# Mutating a minibinder against YjcQ

The target was the YjcQ protein from Bacillota.

Target sequence: MELDAKQKVLLAIYTEYQKDLPDMEREISFKNLDLDNKIFRIAIDKLQNEQMINGATIIRGGNSHIPLHVNVGDIKMTRQGIDFVEQKLQIDRTLTGVEKVKVISQNATKWGWEQLKDLAAKVLSEMLK

Starting minibinder sequence: SPRERMYENLLRYLQRELREVRREKREYANSPNRAYLRWLDRTEREAIDDIRRARRYLRREYGQ

A model of the two together, with the target as the first chain:
């Protein structure tokens, strides 16, 4: 299965969101996700415009279409974003957060996406303390 | 103004990011990881462009 940058960012946010105390600022970055910086900023902007997330601050610097900067620290998943991810990955909505992140980890392993696998492992470690 | 200060803070942040990526390029200059070196080059170019955009905005809007 091939994922575009927008879908990759959404999956990472979904995974971090399963924690009781998400830290989007620390975990959701172009560096951690191995994305080009402009591509990451455009992905955040699109996800918010499509109402898959909310709470991102978009700093445009006068030009309209490529954000100059994005602040991600207050990002939350919307119901629409959660439904999109769970439908796409066939995640049963009644699963616990731990079970949902295990599904993410299994898919990341299948896709060979090391950055998502590392995030999922970190999230599981924190949730199982 | 608060917005002017926000862009000034962003400019300082971008300048730190540029220094950091240049330091990484020096540290990895002899690395066989060519994909990482190319990523560092792209990241540097993007930081330079972002700095130019931030400076242009501050100049246009606030006379800096």
């Amino acid at each position: 299965m091939e994922l575009d940058a927008k879908q990759k960012v959404l999956l990472a946010i979904y995974t971090e969101y399963q924690k009781d105390l998400p830290d989007m600022e620390r975990e959701i970055s172009f560096k951690n996700l191995d994305l080009d910086n402009k591509i990451f900023r455009i992905a955040i902007d699109k996800l918010q415009n499509e109402q898959m997330i909310n709470g991102a601050t978009i700093i445009r610097g006068g030009n309209s279409h490529i954000p100059l900067h994005v602040n991600v620290g207050d990002i939350k998943m919307t119901r629409q974003g959660i439904d999109f991810v769970e439908q796409k990955l066939q995640i049963d909505r009644t699963l616990t957060g731990v079970e949902k992140v295990k599904v993410i980890s299994q898919n990341a392993t299948k896709w060979g996406w090391e950055q998502l696998k590392d995030l999922a492992a970190k999230v599981l470690s924190e949730m199982l303390k | 103004s608060p917005r002017e200060r926000m862009y000034e803070n962003l400019l300082r942040y971008l300048q730190r990011e540029l220094r950091e990526v240049r330091r990484e390029k020096r540290e990895y200059a002899n690395s066989p990881n060519r994909a990482y070196l190319r990523w560092l080059d792209r990241t540097e170019r993007e930081a330079i462009d972002d700095i130019r955009r931030a400076r242009r905005y501050l100049r246009r809007e606030y006379g800096q």

All structures and binding effects described here were predicted by computation, and none was measured.

## 1. L10E + E17Q

The mutant L10E + E17Q was expected to be a much weaker binder than the starting design, which served as the baseline. In the binder's first helix, Leu10 had rested against target Leu68 and His69, and Glu17 had formed a salt bridge with target Lys31. The mutant could not be placed reliably on the target. A carboxylate in a hydrophobic contact and the loss of an ion pair were both plausible costs, but their effects could not be separated.

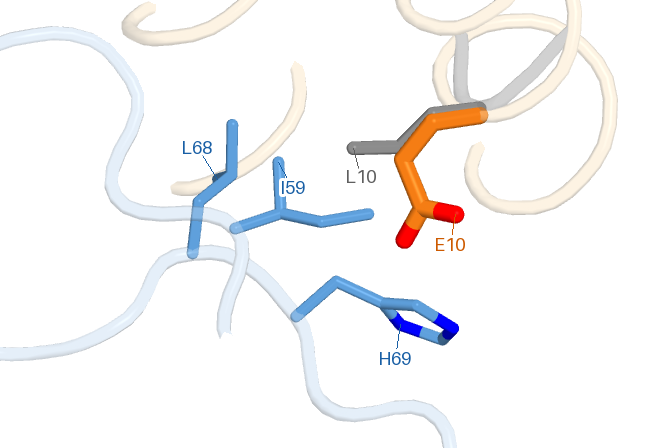
L10E overlaid on the baseline pose near target Ile59, Leu68 and His69, with the old side chain gray, the new one orange and target residues blue. Each close-up shows one of several predicted models, with close polar atoms joined by dashes; the description keeps to bonds found in a majority of the models.

## 2. Y13E + D50N

Y13E + D50N also gave a much weaker predicted binder. Tyr13, in the binder's first helix, had lain against target His69. Asp50, in the second helix, had paired with target Arg41 and touched target Leu68. No dependable binding mode emerged. Asparagine keeps roughly the shape of aspartate but cannot form its salt bridge, while glutamate offers histidine no ring to lean on, so either mutation could have been responsible.

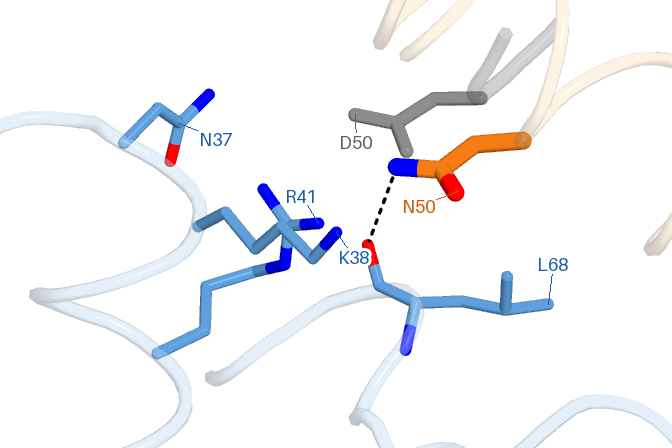
D50N beside target Asn37, Lys38, Arg41 and Leu68.

## 3. Y13F + A54K

With Y13F + A54K, binding was expected to be far weaker than in the baseline. Phenylalanine retained the ring that had met target His69, dropping only the hydroxyl. Ala54, in the binder's second helix, had just grazed target Leu68, and a long, charged lysine may have been hard to accommodate there. The mutant's position was uncertain, however, and a role for the missing hydroxyl could not be excluded.

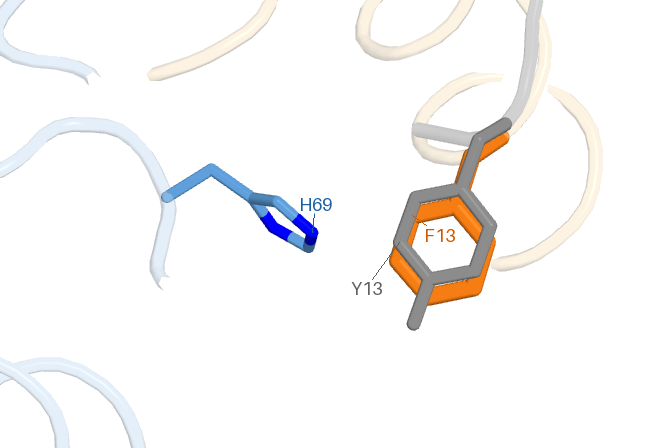
Y13F overlaid on the baseline pose beside target His69.

## 4. R42E + D50E

The second-helix pair R42E + D50E was predicted to make a much weaker binder. Binder Arg42 had lain along target Asp36 and formed a salt bridge with it, so reversing its charge probably turned attraction into repulsion. D50E kept the negative charge that had faced target Arg41 but lengthened the side chain by a methylene group. Without a reliable model of the complex, it was unclear whether that extra reach mattered.

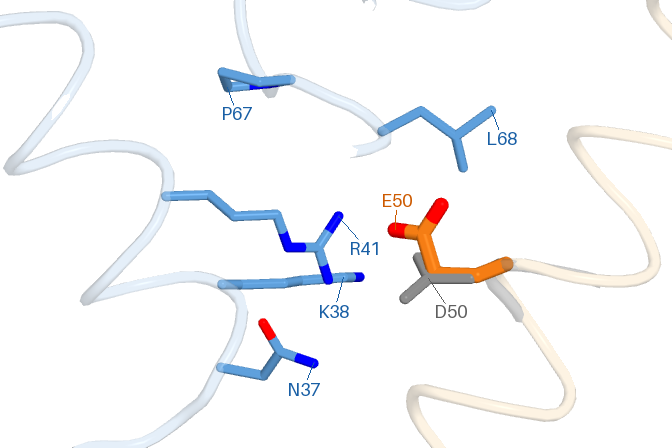
D50E overlaid on the baseline pose near target Lys38, Arg41 and Leu68.

## 5. E46K

E46K alone was enough to produce a far weaker predicted binder. Glu46, in the binder's second helix, had sat close to the like charge of target Asp36, which might suggest that lysine would suit the site. Yet it had also hydrogen-bonded to the backbone of target Asn37 and rested against target Lys38. The mutant found no trustworthy pose. Lysine cannot accept a hydrogen bond from a backbone amide and would tend to repel Lys38, costs that likely outweighed any attraction to Asp36.

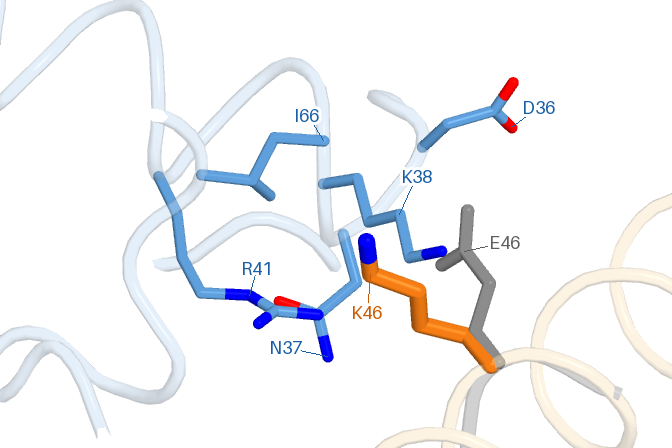
E46K overlaid on the baseline pose near target Asp36, Asn37 and Lys38.

## 6. N30G + W39Y + R53E

The triple mutant N30G + W39Y + R53E was expected to bind much more weakly. Binder Asn30 lay in a loop without lasting target contact. In the second helix, Trp39 had covered target Phe30 and Lys31. Binder Arg53, though near the positive target Arg41, had touched target Leu68 and hydrogen-bonded to the backbone of target Arg60 and Ile66. The new contacts could not be established. A smaller ring at position 39 was one possible cost, but no mutation could be singled out.

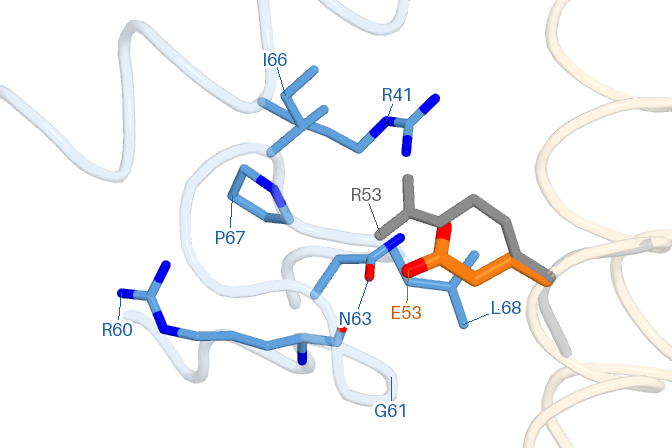
R53E overlaid on the baseline pose near target Arg41, Arg60, Ile66 and Leu68.

## 7. Y13T

Y13T was expected to be a weaker binder, although the loss was less severe than in the preceding mutants. It replaced the ring that had met target His69 with a short, branched side chain, and the resulting complex was poorly defined. Threonine probably offered too little reach and flat surface to maintain that contact.

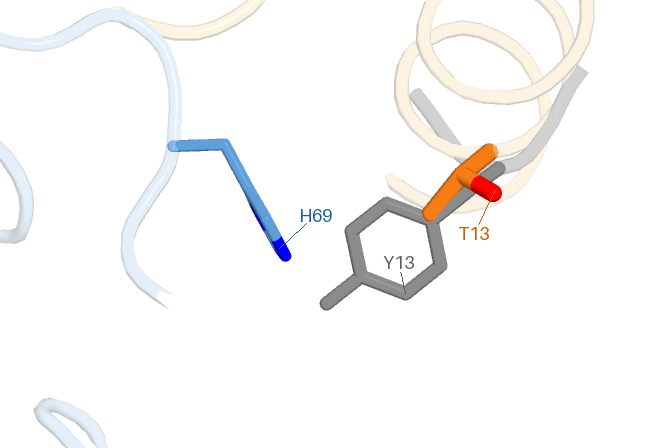
Y13T beside target His69.

## 8. L10I + E46K

Combining L10I + E46K led to a large drop in predicted binding. Isoleucine preserved the hydrophobic character that Leu10 had presented to target Leu68 and His69, while lysine again removed the carboxylate beside target Asn37 and Lys38. No convincing pose was found. Since E46K had caused a large loss by itself, this mutant revealed little about isoleucine at position 10.

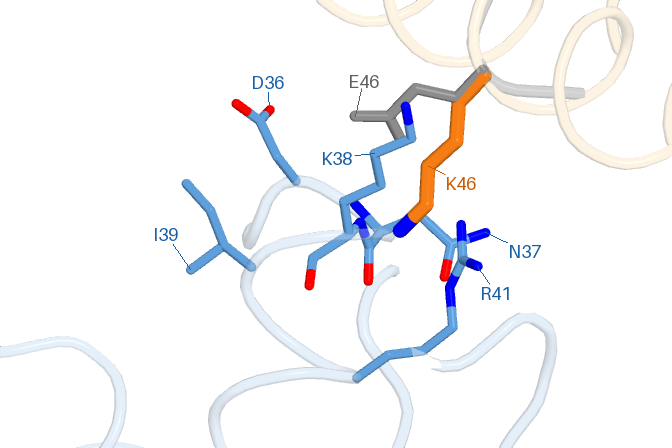
E46K overlaid on the baseline pose among target Asp36, Asn37, Lys38 and Arg41.

## 9. D49S + D50Y + A54L

A much weaker binder was predicted for D49S + D50Y + A54L. In the binder's second helix, Asp49 and Asp50 had formed salt bridges with target Lys38 and Arg41, respectively, and Ala54 had lightly brushed target Leu68. The mutant's placement remained unresolved. It lacked the charges that had complemented this basic patch, and its bulkier tyrosine and leucine may also have crowded Leu68.

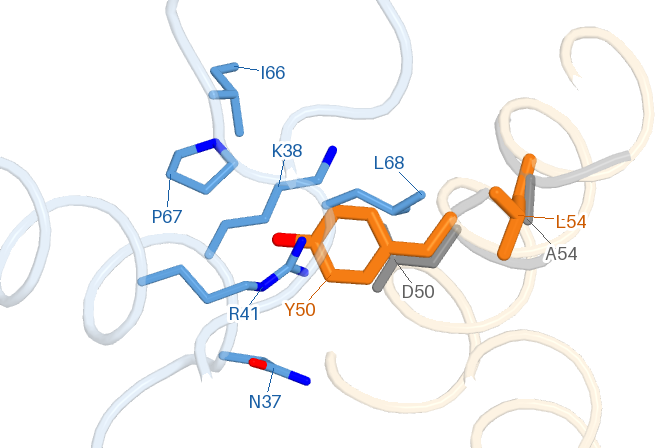
D50Y + A54L overlaid on the baseline pose near target Lys38, Arg41 and Leu68.

## 10. Y13F + R42K

Y13F + R42K was expected to be a far weaker binder, conservative as both mutations were. It kept a ring at the position facing target His69 and a positive charge at the one facing target Asp36, yet yielded no reliable complex. The old contacts did not readily explain this. The tyrosine hydroxyl may have mattered, or lysine may have been a poor substitute for the broad guanidinium group of arginine.

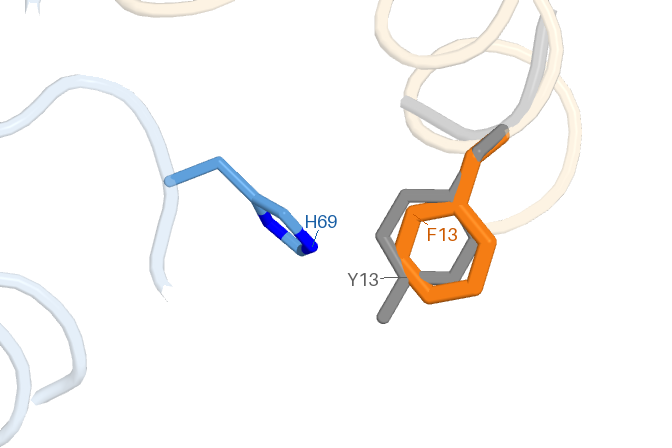
Y13F superimposed on the baseline pose next to target His69.

## 11. L10S

The single mutation L10S made the design a much weaker predicted binder. Serine is small and polar, and could supply little of the hydrocarbon surface that Leu10 had laid against target Leu68 and His69. Although the mutant's own contacts were uncertain, the result suggested that position 10 needed a hydrophobic side chain.

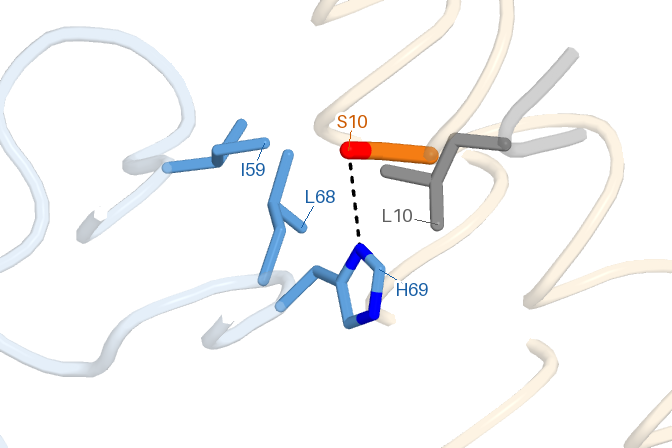
L10S near target Ile59, Leu68 and His69.

## 12. L10V + Y13H

The mutant L10V + Y13H was expected to be a much stronger binder and became the new baseline. Binder Val10 kept the contacts with target Leu68 and His69 and also met target Ile59. Binder His13 lay against target His69, as tyrosine had. Elsewhere, binder Asp50 lost its contact with target Leu68.

Both mutations reduced size while preserving a feature, a hydrophobic side chain at position 10 and an aromatic ring with a polar group at position 13. This may have let the first helix settle more snugly against the target's strands. Neither mutation was tested alone, so the gain belonged to the pair.

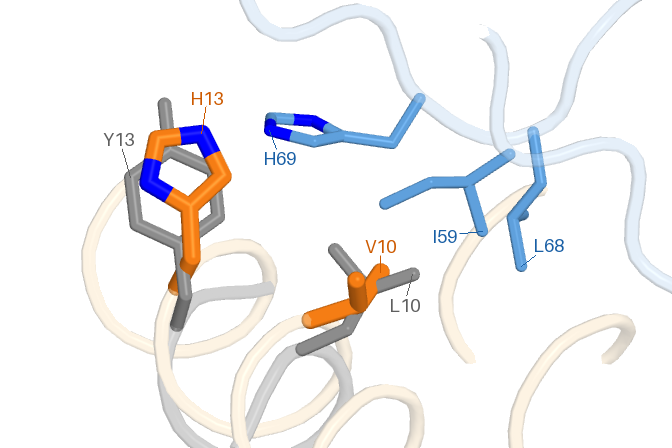
L10V + Y13H with target Ile59, Leu68 and His69.

## 13. L14H

Adding L14H gave a stronger predicted binder, and the mutation was carried forward. Leu14, in the binder's first helix, had made only glancing contact with target Leu68, whereas His14 hydrogen-bonded to that residue's backbone. Exchanging a marginal hydrophobic contact for a directed polar one was a likely source of the gain.

Other contacts shifted too. Binder Tyr7 left target Gly61 and moved its hydrogen bond to the backbone of target Arg60, while binder Arg53 lost its own bond to that backbone.

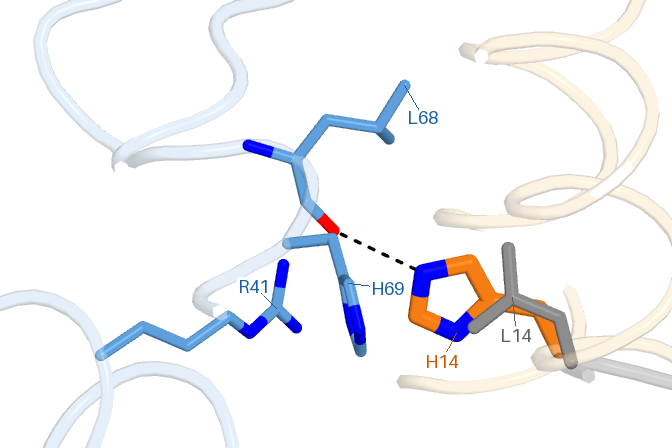
L14H near target Arg41, Leu68 and His69.

## 14. A54P

A54P was predicted to bind far more weakly than the updated baseline. Binder Ala54 had scarcely reached target Leu68, so there was little direct contact to lose, yet the mutant had no well-defined pose. Proline lacks the amide hydrogen needed within a helix and may have distorted the second helix, which carried much of the interface.

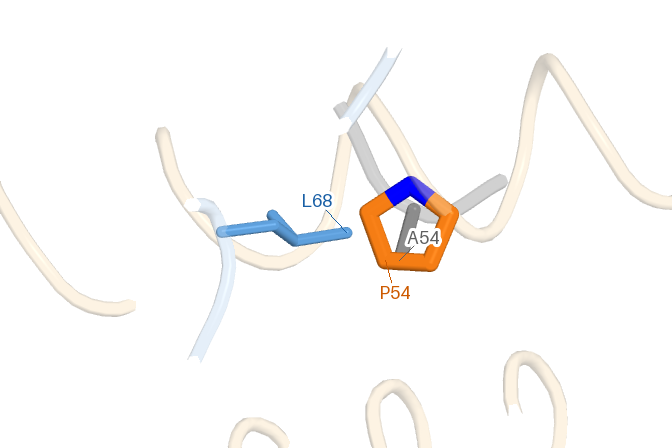
A54P overlaid on the baseline pose beside target Leu68.

## 15. V21A + N30G + R53E

V21A + N30G + R53E was expected to be a stronger binder, and all three mutations entered the baseline. Binder positions 21, in the first helix, and 30, in the loop, had no persistent target contact before or after. Glu53 retained the contact with target Leu68 and gave up arginine's hydrogen bond to the backbone of target Ile66, but it no longer placed a positive charge near target Arg41.

Relief of that repulsion was a plausible explanation, though indirect effects of the other mutations remained possible. Because N30G and R53E had also appeared in mutant 6, suspicion for that loss shifted toward W39Y, with the caveat that the baseline had since changed.

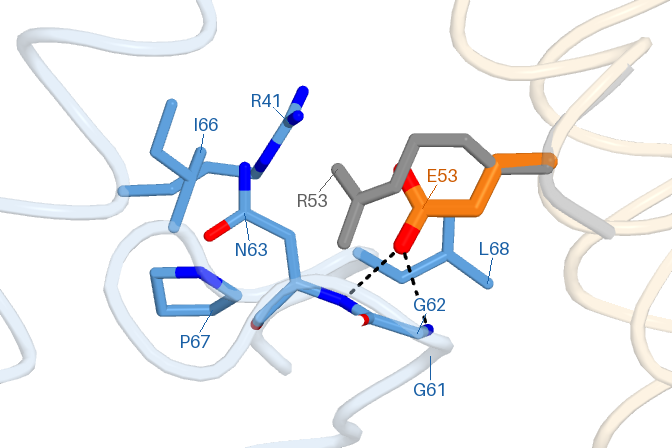
R53E among target Arg41, Gly61, Ile66 and Leu68.

## 16. E17K

With E17K, the design was expected to be a weaker binder. Binder Glu17 had rested on target Phe30 and formed a salt bridge with target Lys31. Lys17 still touched Phe30, but it lost the salt bridge and brought its positive charge close to target Arg41. Since the packing survived, the loss was most likely electrostatic.

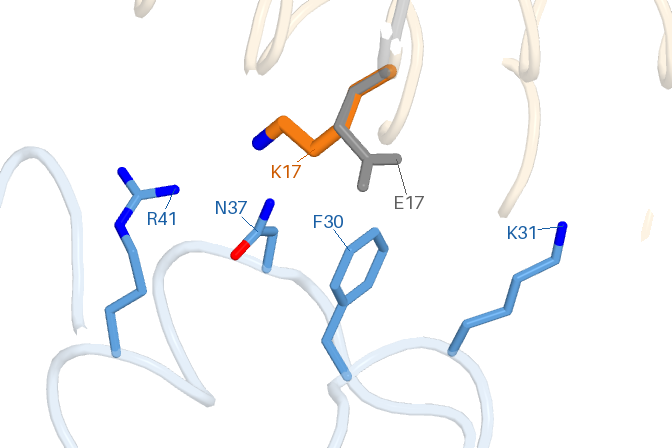
E17K near target Phe30, Lys31 and Arg41.

## 17. E20K + D49S + E53W

Predicted binding fell sharply with E20K + D49S + E53W. In the baseline, Glu20 of the binder's first helix had paired with target Lys31, binder Asp49 had paired with target Lys38, and binder Glu53 had touched target Leu68. The mutant could not be positioned with confidence. Removing acidic partners from a basic surface was a likely cost, and the bulk of tryptophan may have added to it.

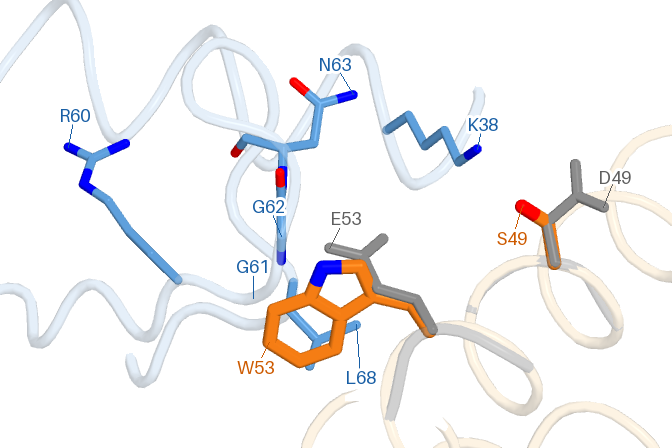
D49S + E53W overlaid on the baseline pose near target Lys38, Arg60, Gly61 and Leu68.

## 18. Y7F + D50E + A54L

Y7F + D50E + A54L was expected to be a much weaker binder. Tyr7, in the binder's first helix, had nestled against target Ile59 and Leu68 and hydrogen-bonded to the backbone of target Arg60, a bond that a phenylalanine side chain cannot make. D50E lengthened the partner of target Arg41, and A54L added bulk beside target Leu68. Each might have disturbed the fit, but there was no reliable pose to distinguish among them.

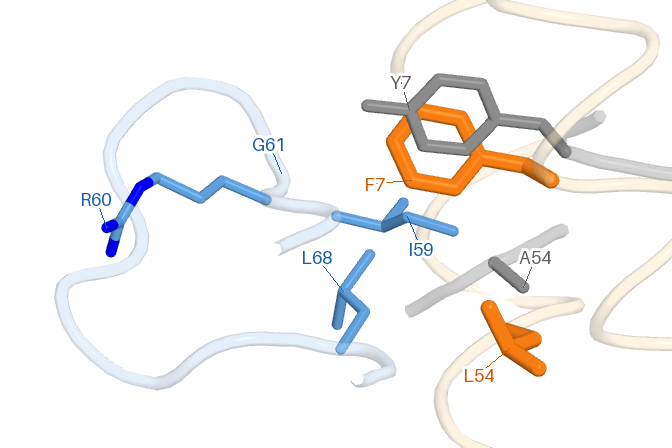
Y7F + A54L with target Ile59, Arg60, Gly61 and Leu68.

## 19. Y57H

Y57H was expected to be a comparable binder to the baseline and was not adopted. Tyr57, late in the binder's second helix, had lain against Gly61 in a target loop, whereas His57 only skimmed target Arg60 and Gly61. The lighter contact made little difference, suggesting that the tyrosine contributed only modestly there.

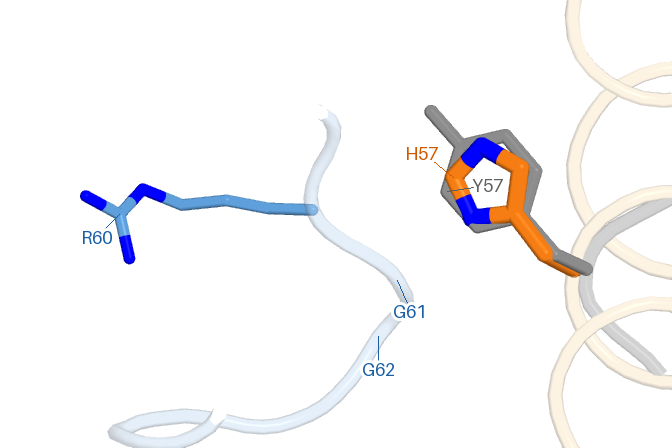
Y57H beside target Arg60, Gly61 and Gly62.

## The final design and what the predictions favored

The best design was mutant 15, which carried L10V + Y13H + L14H + V21A + N30G + R53E. It had a confidently modelled interface and was expected to be a much stronger binder than the starting design.

Final sequence: SPRERMYENVLRHHQRELREARREKREYAGSPNRAYLRWLDRTEREAIDDIREARRYLRREYGQ

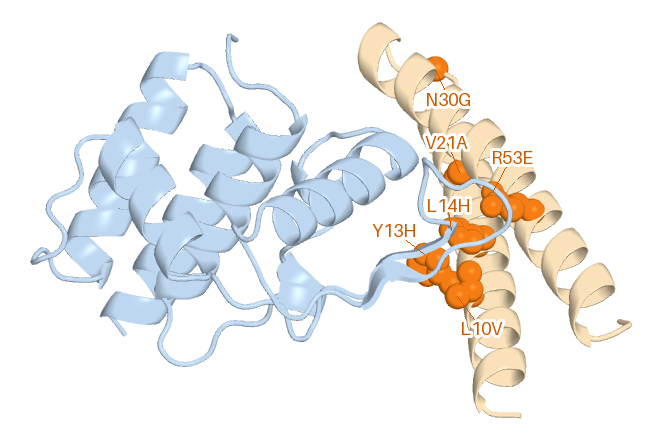
The whole final complex, with the target pale blue, the binder pale orange and side chains that differ from the start as orange spheres.

Against target Ile59, Leu68 and His69, the predictions favored compact hydrophobic packing bordered by polar rings. Binder Met6, Tyr7 and Val10 supplied the packing, His13 met target His69, and Tyr7 and His14 hydrogen-bonded to the target backbone. Valine at position 10 and histidine at 13 were favored as a pair. At a separate patch, binder Trp39 and Thr43 covered target Phe30, and the tryptophan also bonded to the backbone of target Leu35.

Around the target's basic residues, the predictions favored acidic side chains: binder Glu17 and Glu20 for target Lys31, binder Asp49 for target Lys38, and binder Asp50 for target Arg41, with glutamate also accepted at position 53. Binder Glu46 hydrogen-bonded to the backbone of target Asn37 and Lys38, while binder Arg42 supplied the positive partner for target Asp36.

The clearest things to avoid, each tested alone, were lysine at binder position 17 or 46, serine at 10, threonine at 13 and proline at 54. The predictions also disfavored phenylalanine at 7 or 13, large side chains at 54, and the replacements tried for Glu20, Trp39, Arg42, Asp49 and Asp50, although that evidence came only from combined mutations.